# A nanobody against a CYTH domain-containing protein

Our target was a CYTH domain-containing protein from Catalimonadaceae: MAKEIERKFLVDELPAFITSQYHGIDILQGYITNDTSGRQVRIRRKGGKYYLTVKDRGLLEREEVEIELSEAQFHALWPLTEARNLHKKRFEVPHGTFTIEVDVFEDKLCGLVMAEVEFTSVQQSQQLDVPSWFGKEVTEDLHYTNSHLASSQQVPDVRL

Our starting binder was this nanobody: QVQLVESGGGLVQAGDSLRVSCAGSGFTFSKYAMGWFRQAPGKEREFVASINNRGVKLYADSVRGRFTISRDNAESMMYLQMNSLKPEDTAVYYCAANNPRRSFIEAPEEVDYWGQGTQVTVSS

Predicted starting complex, target first:
């Protein structure tokens, strides 16, 4: 089980090269179970493919299992995500040895733009040359987790 | 019913500044993504800048650093401050709006509503 180490940032001005040079992957994502009892069941449509992911919400280490769904299976499960889903486009942008994931949210979260970078270690995360277009870091703000955002009807209140 | 009305165009010299404005009515202004496009004679309409409902901005490379998009939701106004103007900035500038499900407007086919345009002419 790999540790997930990431840093998350709001974006106040999106550089044009992000949308002009990179393809935005359409993501529709919803949670069948969310947050309270330890296991998260998520379904996702990404780039024409469909997935179900089960994550253990244990304290120190968690297991993640992902399986591919058919389109029909996804649509049969989708109603179970009511009020717990989100829609976004993800741009995967090289930055040195890292990949920046720029998420442009749509529909109910329209207006939110975030940048995320994943790391293999805490030391690596401290070596990130933070791009000038990254805004406020929200890594520790639980309001900006995908599961929390999926349950929100509006973009979280952020003092800007 | 939706109406976008541009103003502030005119004739200026290269290196000058100009501010164009767009007044919106007939919709909940604060919920829409807004943008500016321009069209020079004989060319297709091209993206200039956009600003979403949270104020997140996006600029075309040709104007980044020279142009500033902004919005005043209380007055239902969007602005484009154009500094260091060049003759190649000569165009009709169009205000654009997209329904509240989209975070940005970047292409003409994404636009739900257009203004009538305002002429900006930059002489050398």
């Amino acid at each position: 089980m790999a540790k997930e180490i990431e840093r998350k940032f709001l974006v106040d001005e999106l550089p044009a090269f992000i949308t002009s040079q990179y393809h935005g992957i359409d993501i529709l994502q919803g949670y069948i179970t969310n947050d309270t009892s330890g296991r998260q069941v998520r379904i996702r449509r990404k780039g024409g493919k469909y997935y179900l992911t089960v994550k253990d919400r244990g304290l120190l280490e968690r297991e993640e299992v992902e399986i591919e769904l058919s389109e029909a299976q996804f649509h049969a499960l989708w109603p179970l995500t009511e009020a717990r889903n989100l829609h976004k486009k993800r741009f995967e942008v090289p930055h040195g040895t890292f990949t920046i994931e720029v998420d442009v949210f749509e529909d109910k979260l329209c207006g939110l733009v975030m940048a995320e970078v994943e790391f293999t270690s805490v030391q690596q995360s401290q070596q990130l040359d933070v791009p000038s277009w990254f805004g406020k870091e929200v890594t520790e703000d639980l309001h900006y987790t995908n599961s929390h955002l999926a349950s929100s009807q509006q973009v979280p209140d952020v003092r800007l | 019913q939706v109406q976008l009305v541009e103003s502030g165009g005119g004739l200026v010299q290269a290196g000058d500044s100009l501010r164009v404005s767009c007044a919106g009515s007939g919709f909940t202004f604060s919920k829409y993504a807004m943008g500016w496009f321009r069209q020079a004679p004989g060319k297709e309409r091209e993206f200039v800048a956009s600003i979403n409902n949270r104020g997140v901005k996006l600029y075309a490379d040709s104007v980044r650093g020279r142009f500033t998009i902004s919005r005043d939701n209380a007055e239902s106004m969007m602005y484009l401050q154009m500094n260091s103007l060049k003759p190649e900035d000569t165009a009709v500038y169009y205000c654009a709006a997209n329904n509240p499900r989209r975070s940005f407007i970047e292409a003409p086919e994404e636009v739900d509503y257009w203004g009538q345009g305002t002429q900006v002419t930059v002489s050398s």

The site took in target loop residues V11–L14, E106, D107, C110–L112 and V155, helix residues A16 and T19, and strand residues H87, F91, V104, F105 and V113. The nanobody met it mainly through CDR2 and CDR3, with framework R64 forming a salt bridge to target E13.

All the structures and outcomes here were predicted by computer, and none was checked at the bench. Numbering is sequential along each chain, with no antibody scheme. Every substitution was in the nanobody, and each mutant was compared with its parent, the best design up to then.

## The CDR2 and CDR3 contacts

We began with V56→H and E106→L, for which the predicted interface bound far worse. Binder V56 had rested against target D12 and V113, and binder E106 had hydrogen-bonded to target T19. Histidine is bulkier and more polar than valine, and leucine cannot make that bond, but the mutant could not be placed reliably, so the cause stayed open.

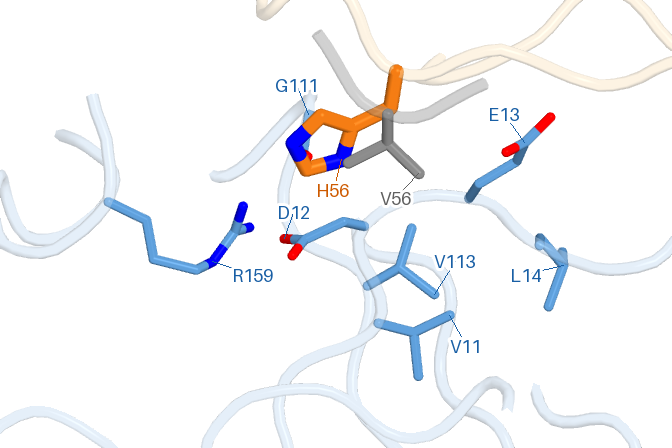
V56→H near target D12 and V113, with the old side chain gray, the new one orange and target residues blue. Dashes in these pictures mark polar contacts in a single prediction; the text follows the consensus of the predictions, so the two can differ.

Taken together, R101→M and R102→S might well bind less tightly than the parent, the model suggested. Binder R101 had made a backbone hydrogen bond with target D107, while R102 only grazed target C110. The pair removed positive charge near an acidic loop, though no dependable structure emerged to show whether that mattered.

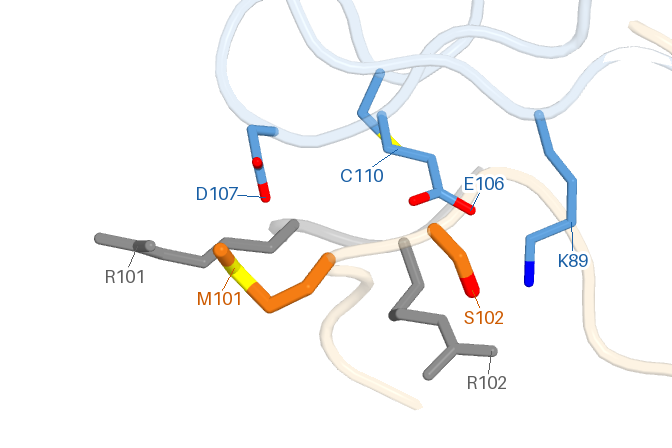
R101→M and R102→S near target E106, D107 and C110.

By the model's reckoning, V56→I with L58→R was a much weaker binder. Binder L58 had lain against target L14 and A16, nonpolar neighbors with little to offer a charged arginine. That mismatch was plausible, but the binding geometry was uncertain and position 56 had changed too.

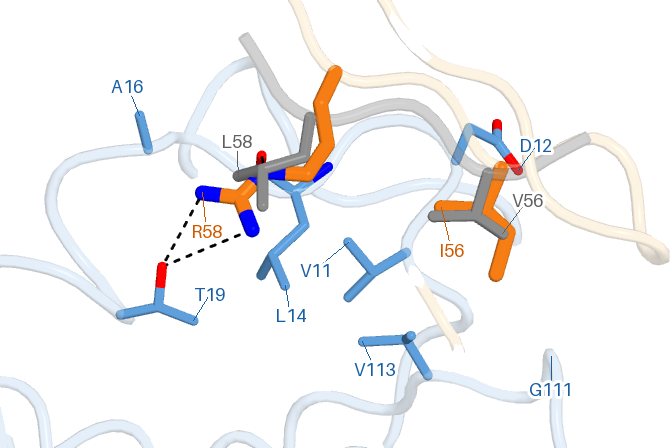
V56→I and L58→R near target D12, L14, A16 and V113.

On the next prediction, E106→Y with E110→Q would make binding stronger, and this mutant became the parent. Binder Y106 gave up the hydrogen bond to target T19 but still leaned on it, perhaps offering a broader surface to the threonine's methyl group. Binder position 110 had no lasting contact before or after. Both substitutions also removed negative charge, so neither could take the credit alone.

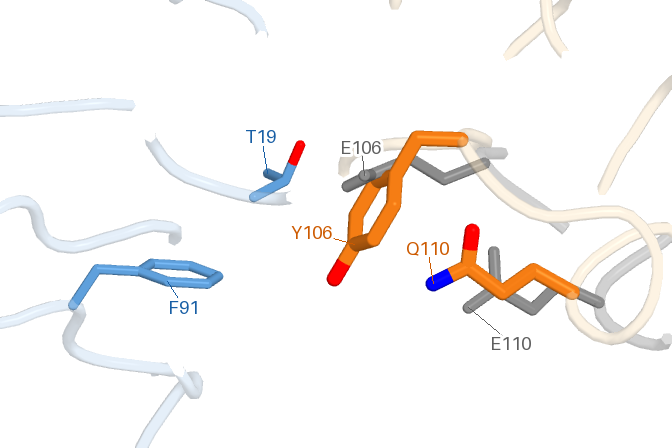
E106→Y and E110→Q, with target T19 and F91.

## Around target G111 and V113

Our calculations indicated that N52→V with S103→G strongly disfavored complex formation. Binder N52 had hydrogen-bonded to the backbone of target G111, and S103 to that of target F105 and G111. Valine kept only the packing on G111, and glycine merely brushed target E106 and C110. Binder V56 newly reached target V11, but this was apparently poor compensation for the lost bonds.

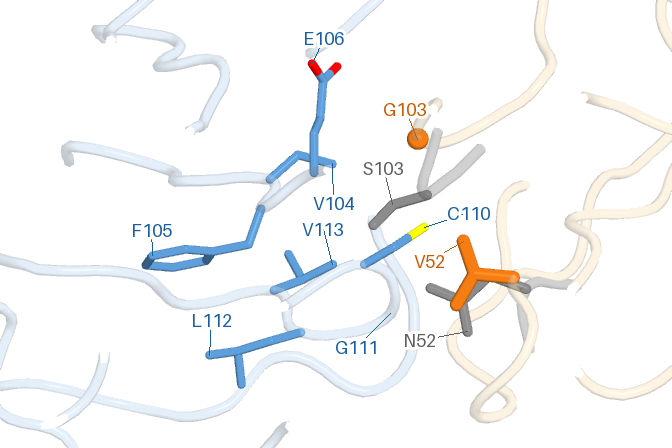
N52→V and S103→G near target F105, C110 and G111.

With V56→I and F104→V applied, binding was presumably reduced. Binder I56 kept valine's contacts with target D12 and V113. At binder position 104, the smaller side chain still reached target L14 but traded target V113 for V104, while binder S103 gained packing against target G111. A short, branched residue may have filled this nonpolar patch less well.

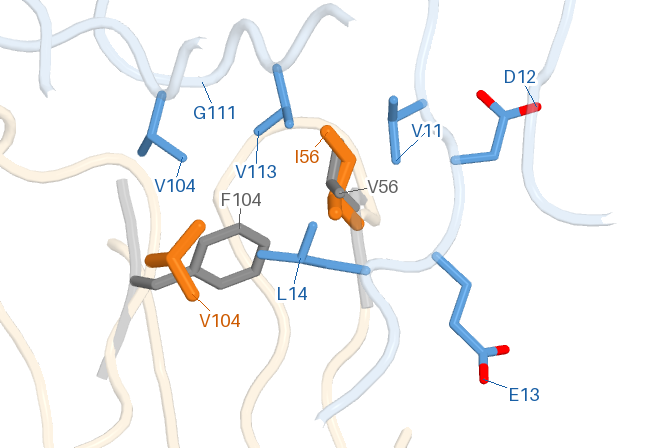
V56→I and F104→V near target D12, L14, V104 and V113.

## Along CDR2

For the R54→K, L58→F mutant, the modelled interface bound worse. Binder K54 stayed against target G111 and V155 but lacked arginine's hydrogen bond to the backbone of target P156. Binder F58 added target P15 and T19 to leucine's contacts with L14 and A16. Touching more of the target did not guarantee a better fit.

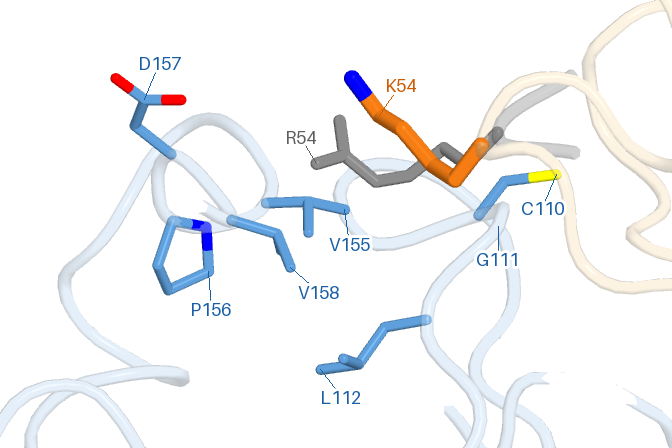
R54→K near target G111, V155 and P156.

The same positions then received R54→L and L58→I, a pair that might well bind more tightly, according to the model. It became the parent. Binder L54 also lost the bond to target P156, so that loss alone hardly explained the lysine mutant's result. Leucine lay against target G111 and V155, where an uncharged side chain may have been easier to bury. Binder I58 kept target L14 and A16, although binder F104 slipped off L14.

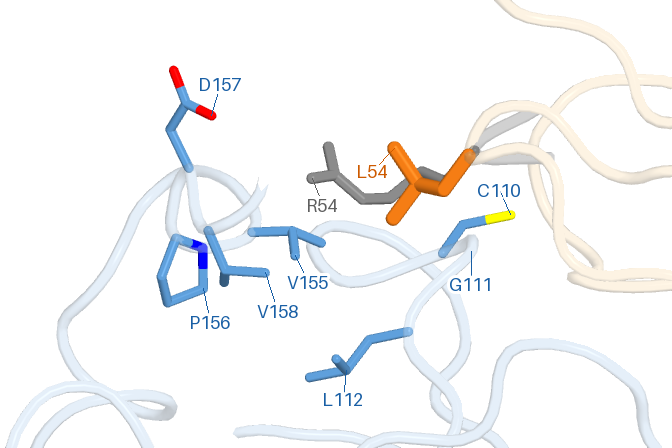
R54→L near target G111, L112, V155 and P156.

By the model's reckoning, N52→D with R102→G was a far weaker binder. Binder R102 had only skimmed target C110, whereas N52 had bonded to the backbone of target G111. Aspartate resembles asparagine in shape but lacks its hydrogen-bond donor, and glycine can loosen a loop. Without a trustworthy structure, both explanations remained guesses.

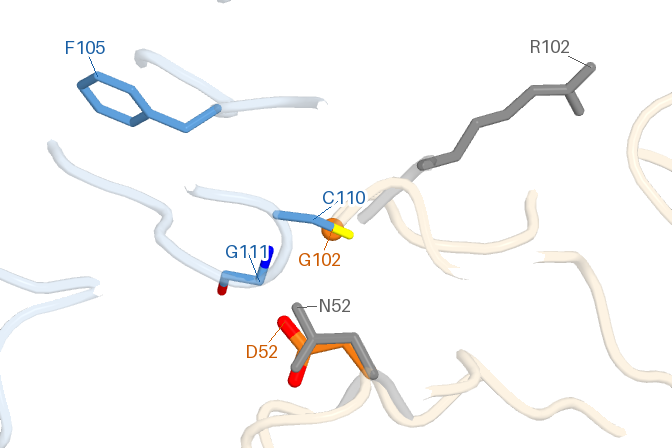
N52→D and R102→G near target C110 and G111, laid onto the parent's pose.

As predicted for K57→L with R102→I, binding would be about the same, and we kept the parent. Binder L57 preserved the backbone hydrogen bonds with target D12 and L14 and added packing against target E13. Such main-chain pairing can survive a very different side chain. Binder I102 stayed peripheral, just grazing target E106 and C110.

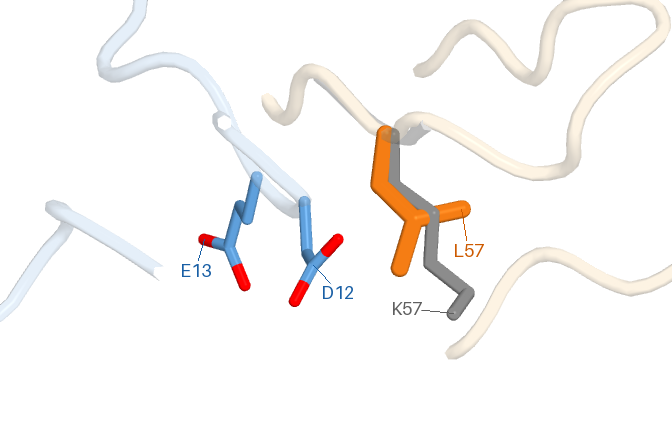
K57→L near target D12 and E13.

Our calculations indicated that L54→P with I58→V weighed heavily against complex formation. Binder L54 had covered target G111 and V155, and I58 target L14 and A16. Both side chains shrank, and proline may also have distorted CDR2, but the model found no convincing way to seat this mutant.

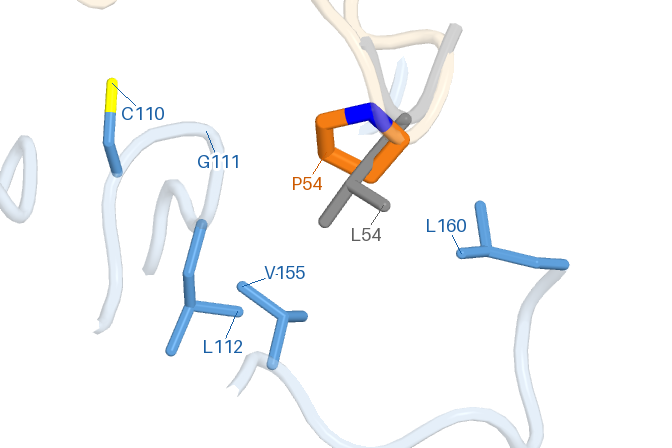
L54→P near target G111, L112 and V155.

## CDR3 beside target D107

With R101→K and Y106→T applied, binding was presumably maintained, and the parent stayed. Binder K101 lost the backbone bond with target D107, and T106 had no stable contact where tyrosine had met target T19. Binder F104 regained target L14, which may have offset these losses, or they may simply have cost little.

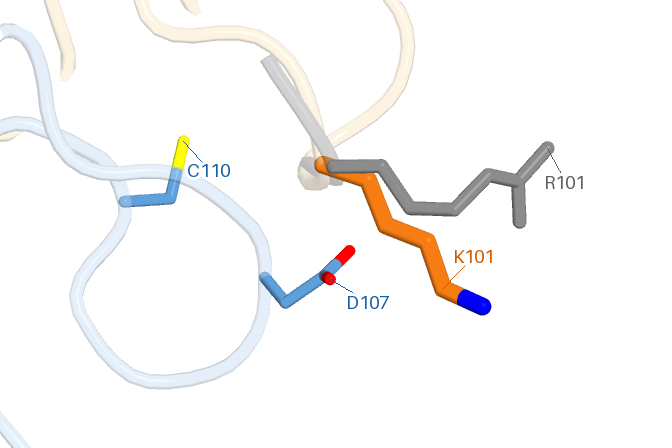
R101→K near target D107 and C110.

For the G55→D, R101→Y mutant, the computed interface bound much as before, so again the parent stayed. Binder position 55 only brushed target D12 with either residue. Binder Y101 kept the backbone bond with target D107 and added packing there, while binder S103 gained a backbone bond to target E106. These additions brought no clear benefit.

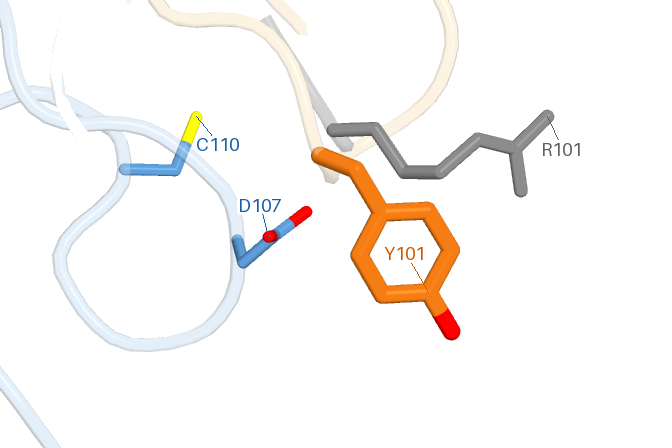
R101→Y near target D107 and C110.

Together, R101→S and R102→S might well bind as tightly as the parent, the model suggested, and they were not adopted. Binder S101 lost the bond with target D107, and S102, like arginine, hardly met target C110. Neither arginine seemed essential in this parent, so charge alone was a doubtful explanation for the earlier R101→M, R102→S result.

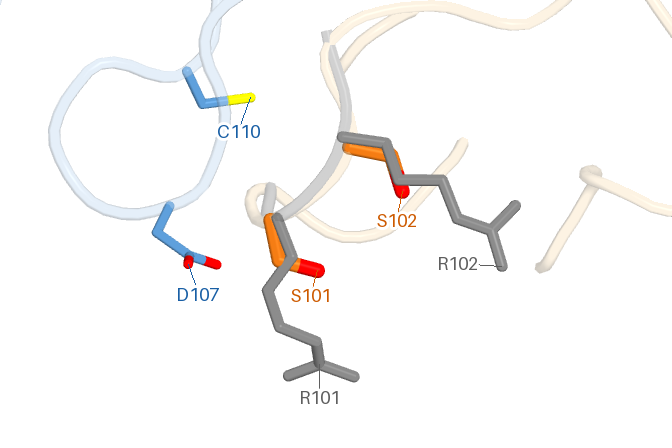
R101→S and R102→S near target D107 and C110.

## Facing target E13, V104 and V113

By the model's reckoning, V56→Q with Y59→G was a much weaker binder. Binder V56 had sat against target D12 and V113, and Y59 against target E13. Glutamine brought a longer, polar group to the first spot, and glycine removed the ring from the second. No reliable arrangement was found, so we could not apportion the damage.

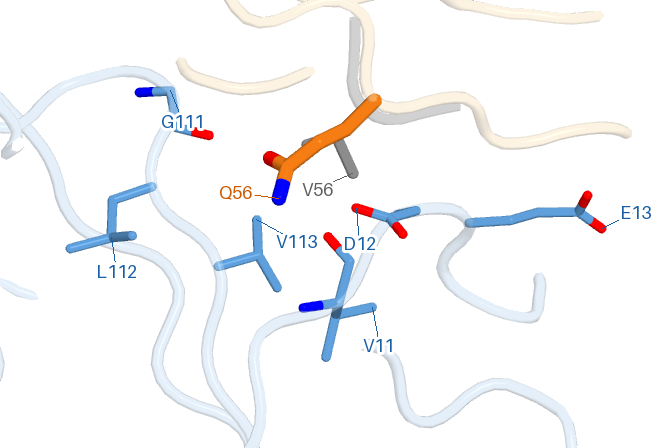
V56→Q near target D12, E13 and V113, laid onto the parent's pose.

On the following prediction, N53→S with F104→E would make binding far weaker. Binder S53 lost asparagine's hydrogen bond to the backbone of target C110. Binder E104 kept target V104 but lost V113, and binder S103 lost its bond to target G111. A carboxylate is costly to bury among nonpolar residues, and it may have unsettled its neighbor as well.

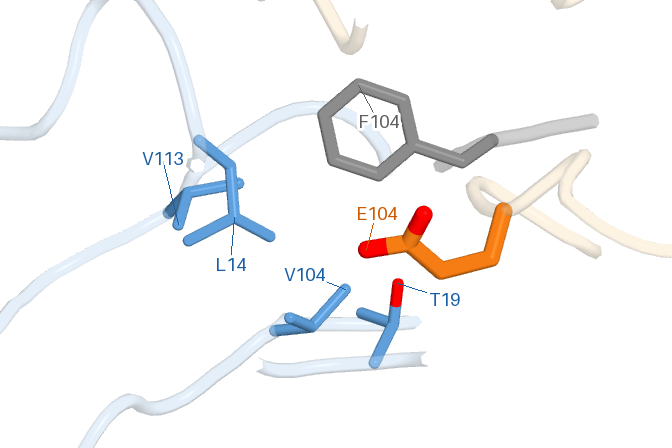
F104→E near target L14, V104 and V113.

Our calculations indicated that N53→Q with F104→L favored complex formation, and this mutant became the parent. Binder Q53 exchanged the hydrogen bond to target C110 for packing against C110 and G111. Binder L104, like glutamate, kept target V104 and lost V113, but it was nonpolar. Binder L54 gained target L112 and S103 gained a backbone bond to target E106, while V56 left target D12. The benefit may have come from this wider resettling.

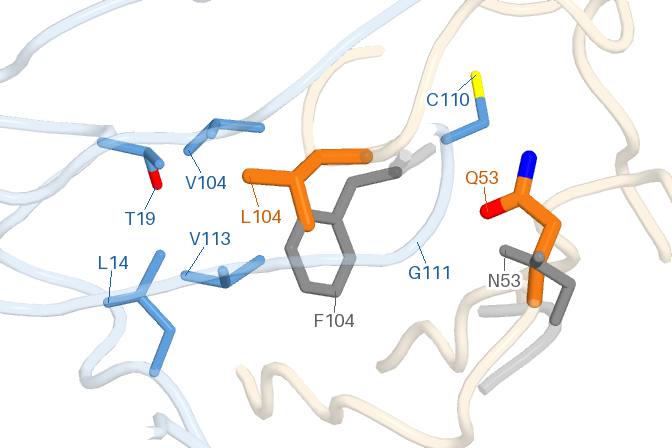
N53→Q and F104→L near target V104, C110, G111 and V113.

With S103→A and L104→V applied, binding was presumably much reduced. Binder A103 lost serine's hydrogen bonds to target F105, G111 and E106 and simply rested against target C110. Binder V104 still touched target V104, but binder L54 lost target L112. As with glycine at position 103, the missing hydroxyl was a likely culprit, though valine may have contributed.

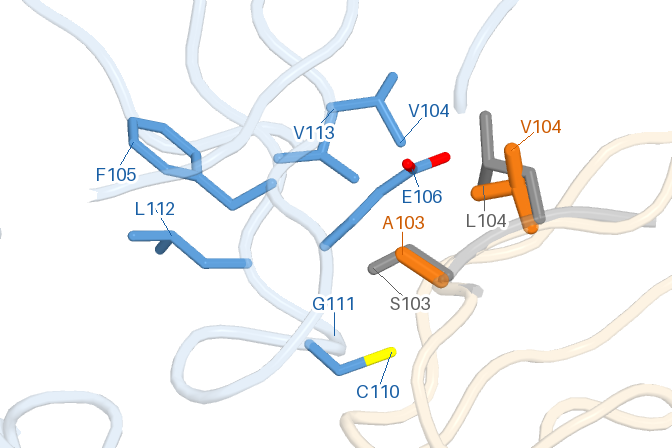
S103→A and L104→V near target V104, F105, E106 and G111.

## The whole interface

The best design carried N53→Q, R54→L, L58→I, F104→L, E106→Y and E110→Q. It was predicted to bind far better than the starting nanobody, with a confidently modelled interface in which binder R101 also formed a salt bridge to target D107.

Its sequence was: QVQLVESGGGLVQAGDSLRVSCAGSGFTFSKYAMGWFRQAPGKEREFVASINQLGVKIYADSVRGRFTISRDNAESMMYLQMNSLKPEDTAVYYCAANNPRRSLIYAPEQVDYWGQGTQVTVSS

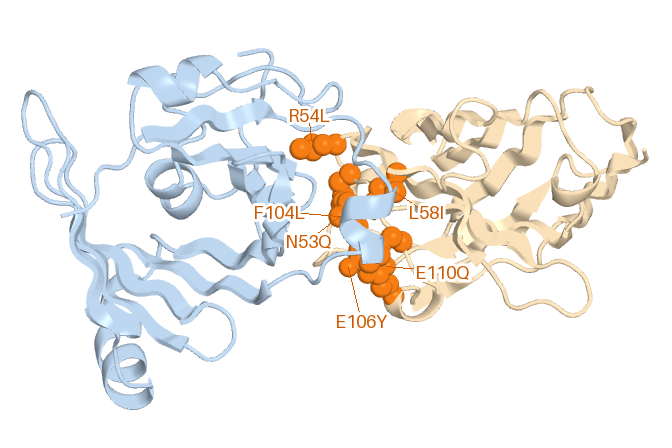
The final complex, with the target pale blue, the binder pale orange and the side chains that differ from the start as orange spheres.

What did this target want from a binder? Substitutions came in pairs, so the preferences at single positions were inferences. The predictions favored keeping binder N52 and S103, small polar side chains that bonded to the target backbone at G111 and F105. They favored medium-sized nonpolar residues nearby: binder L54 against target G111, L112 and V155, V56 against target V113, I58 against target L14 and A16, and L104 against target V104. Binder Q53 suited target C110 and G111, and the backbone of binder 57, together with Y59 and R64, held the target's D12–L14 stretch.

The side chains at binder 55, 57, 101, 102 and 106 looked more negotiable. The predictions argued against charge at binder 52, 58 or 104, larger residues at 56, proline at 54, glycine at 59, valine at 104, and removing the hydroxyl at 103.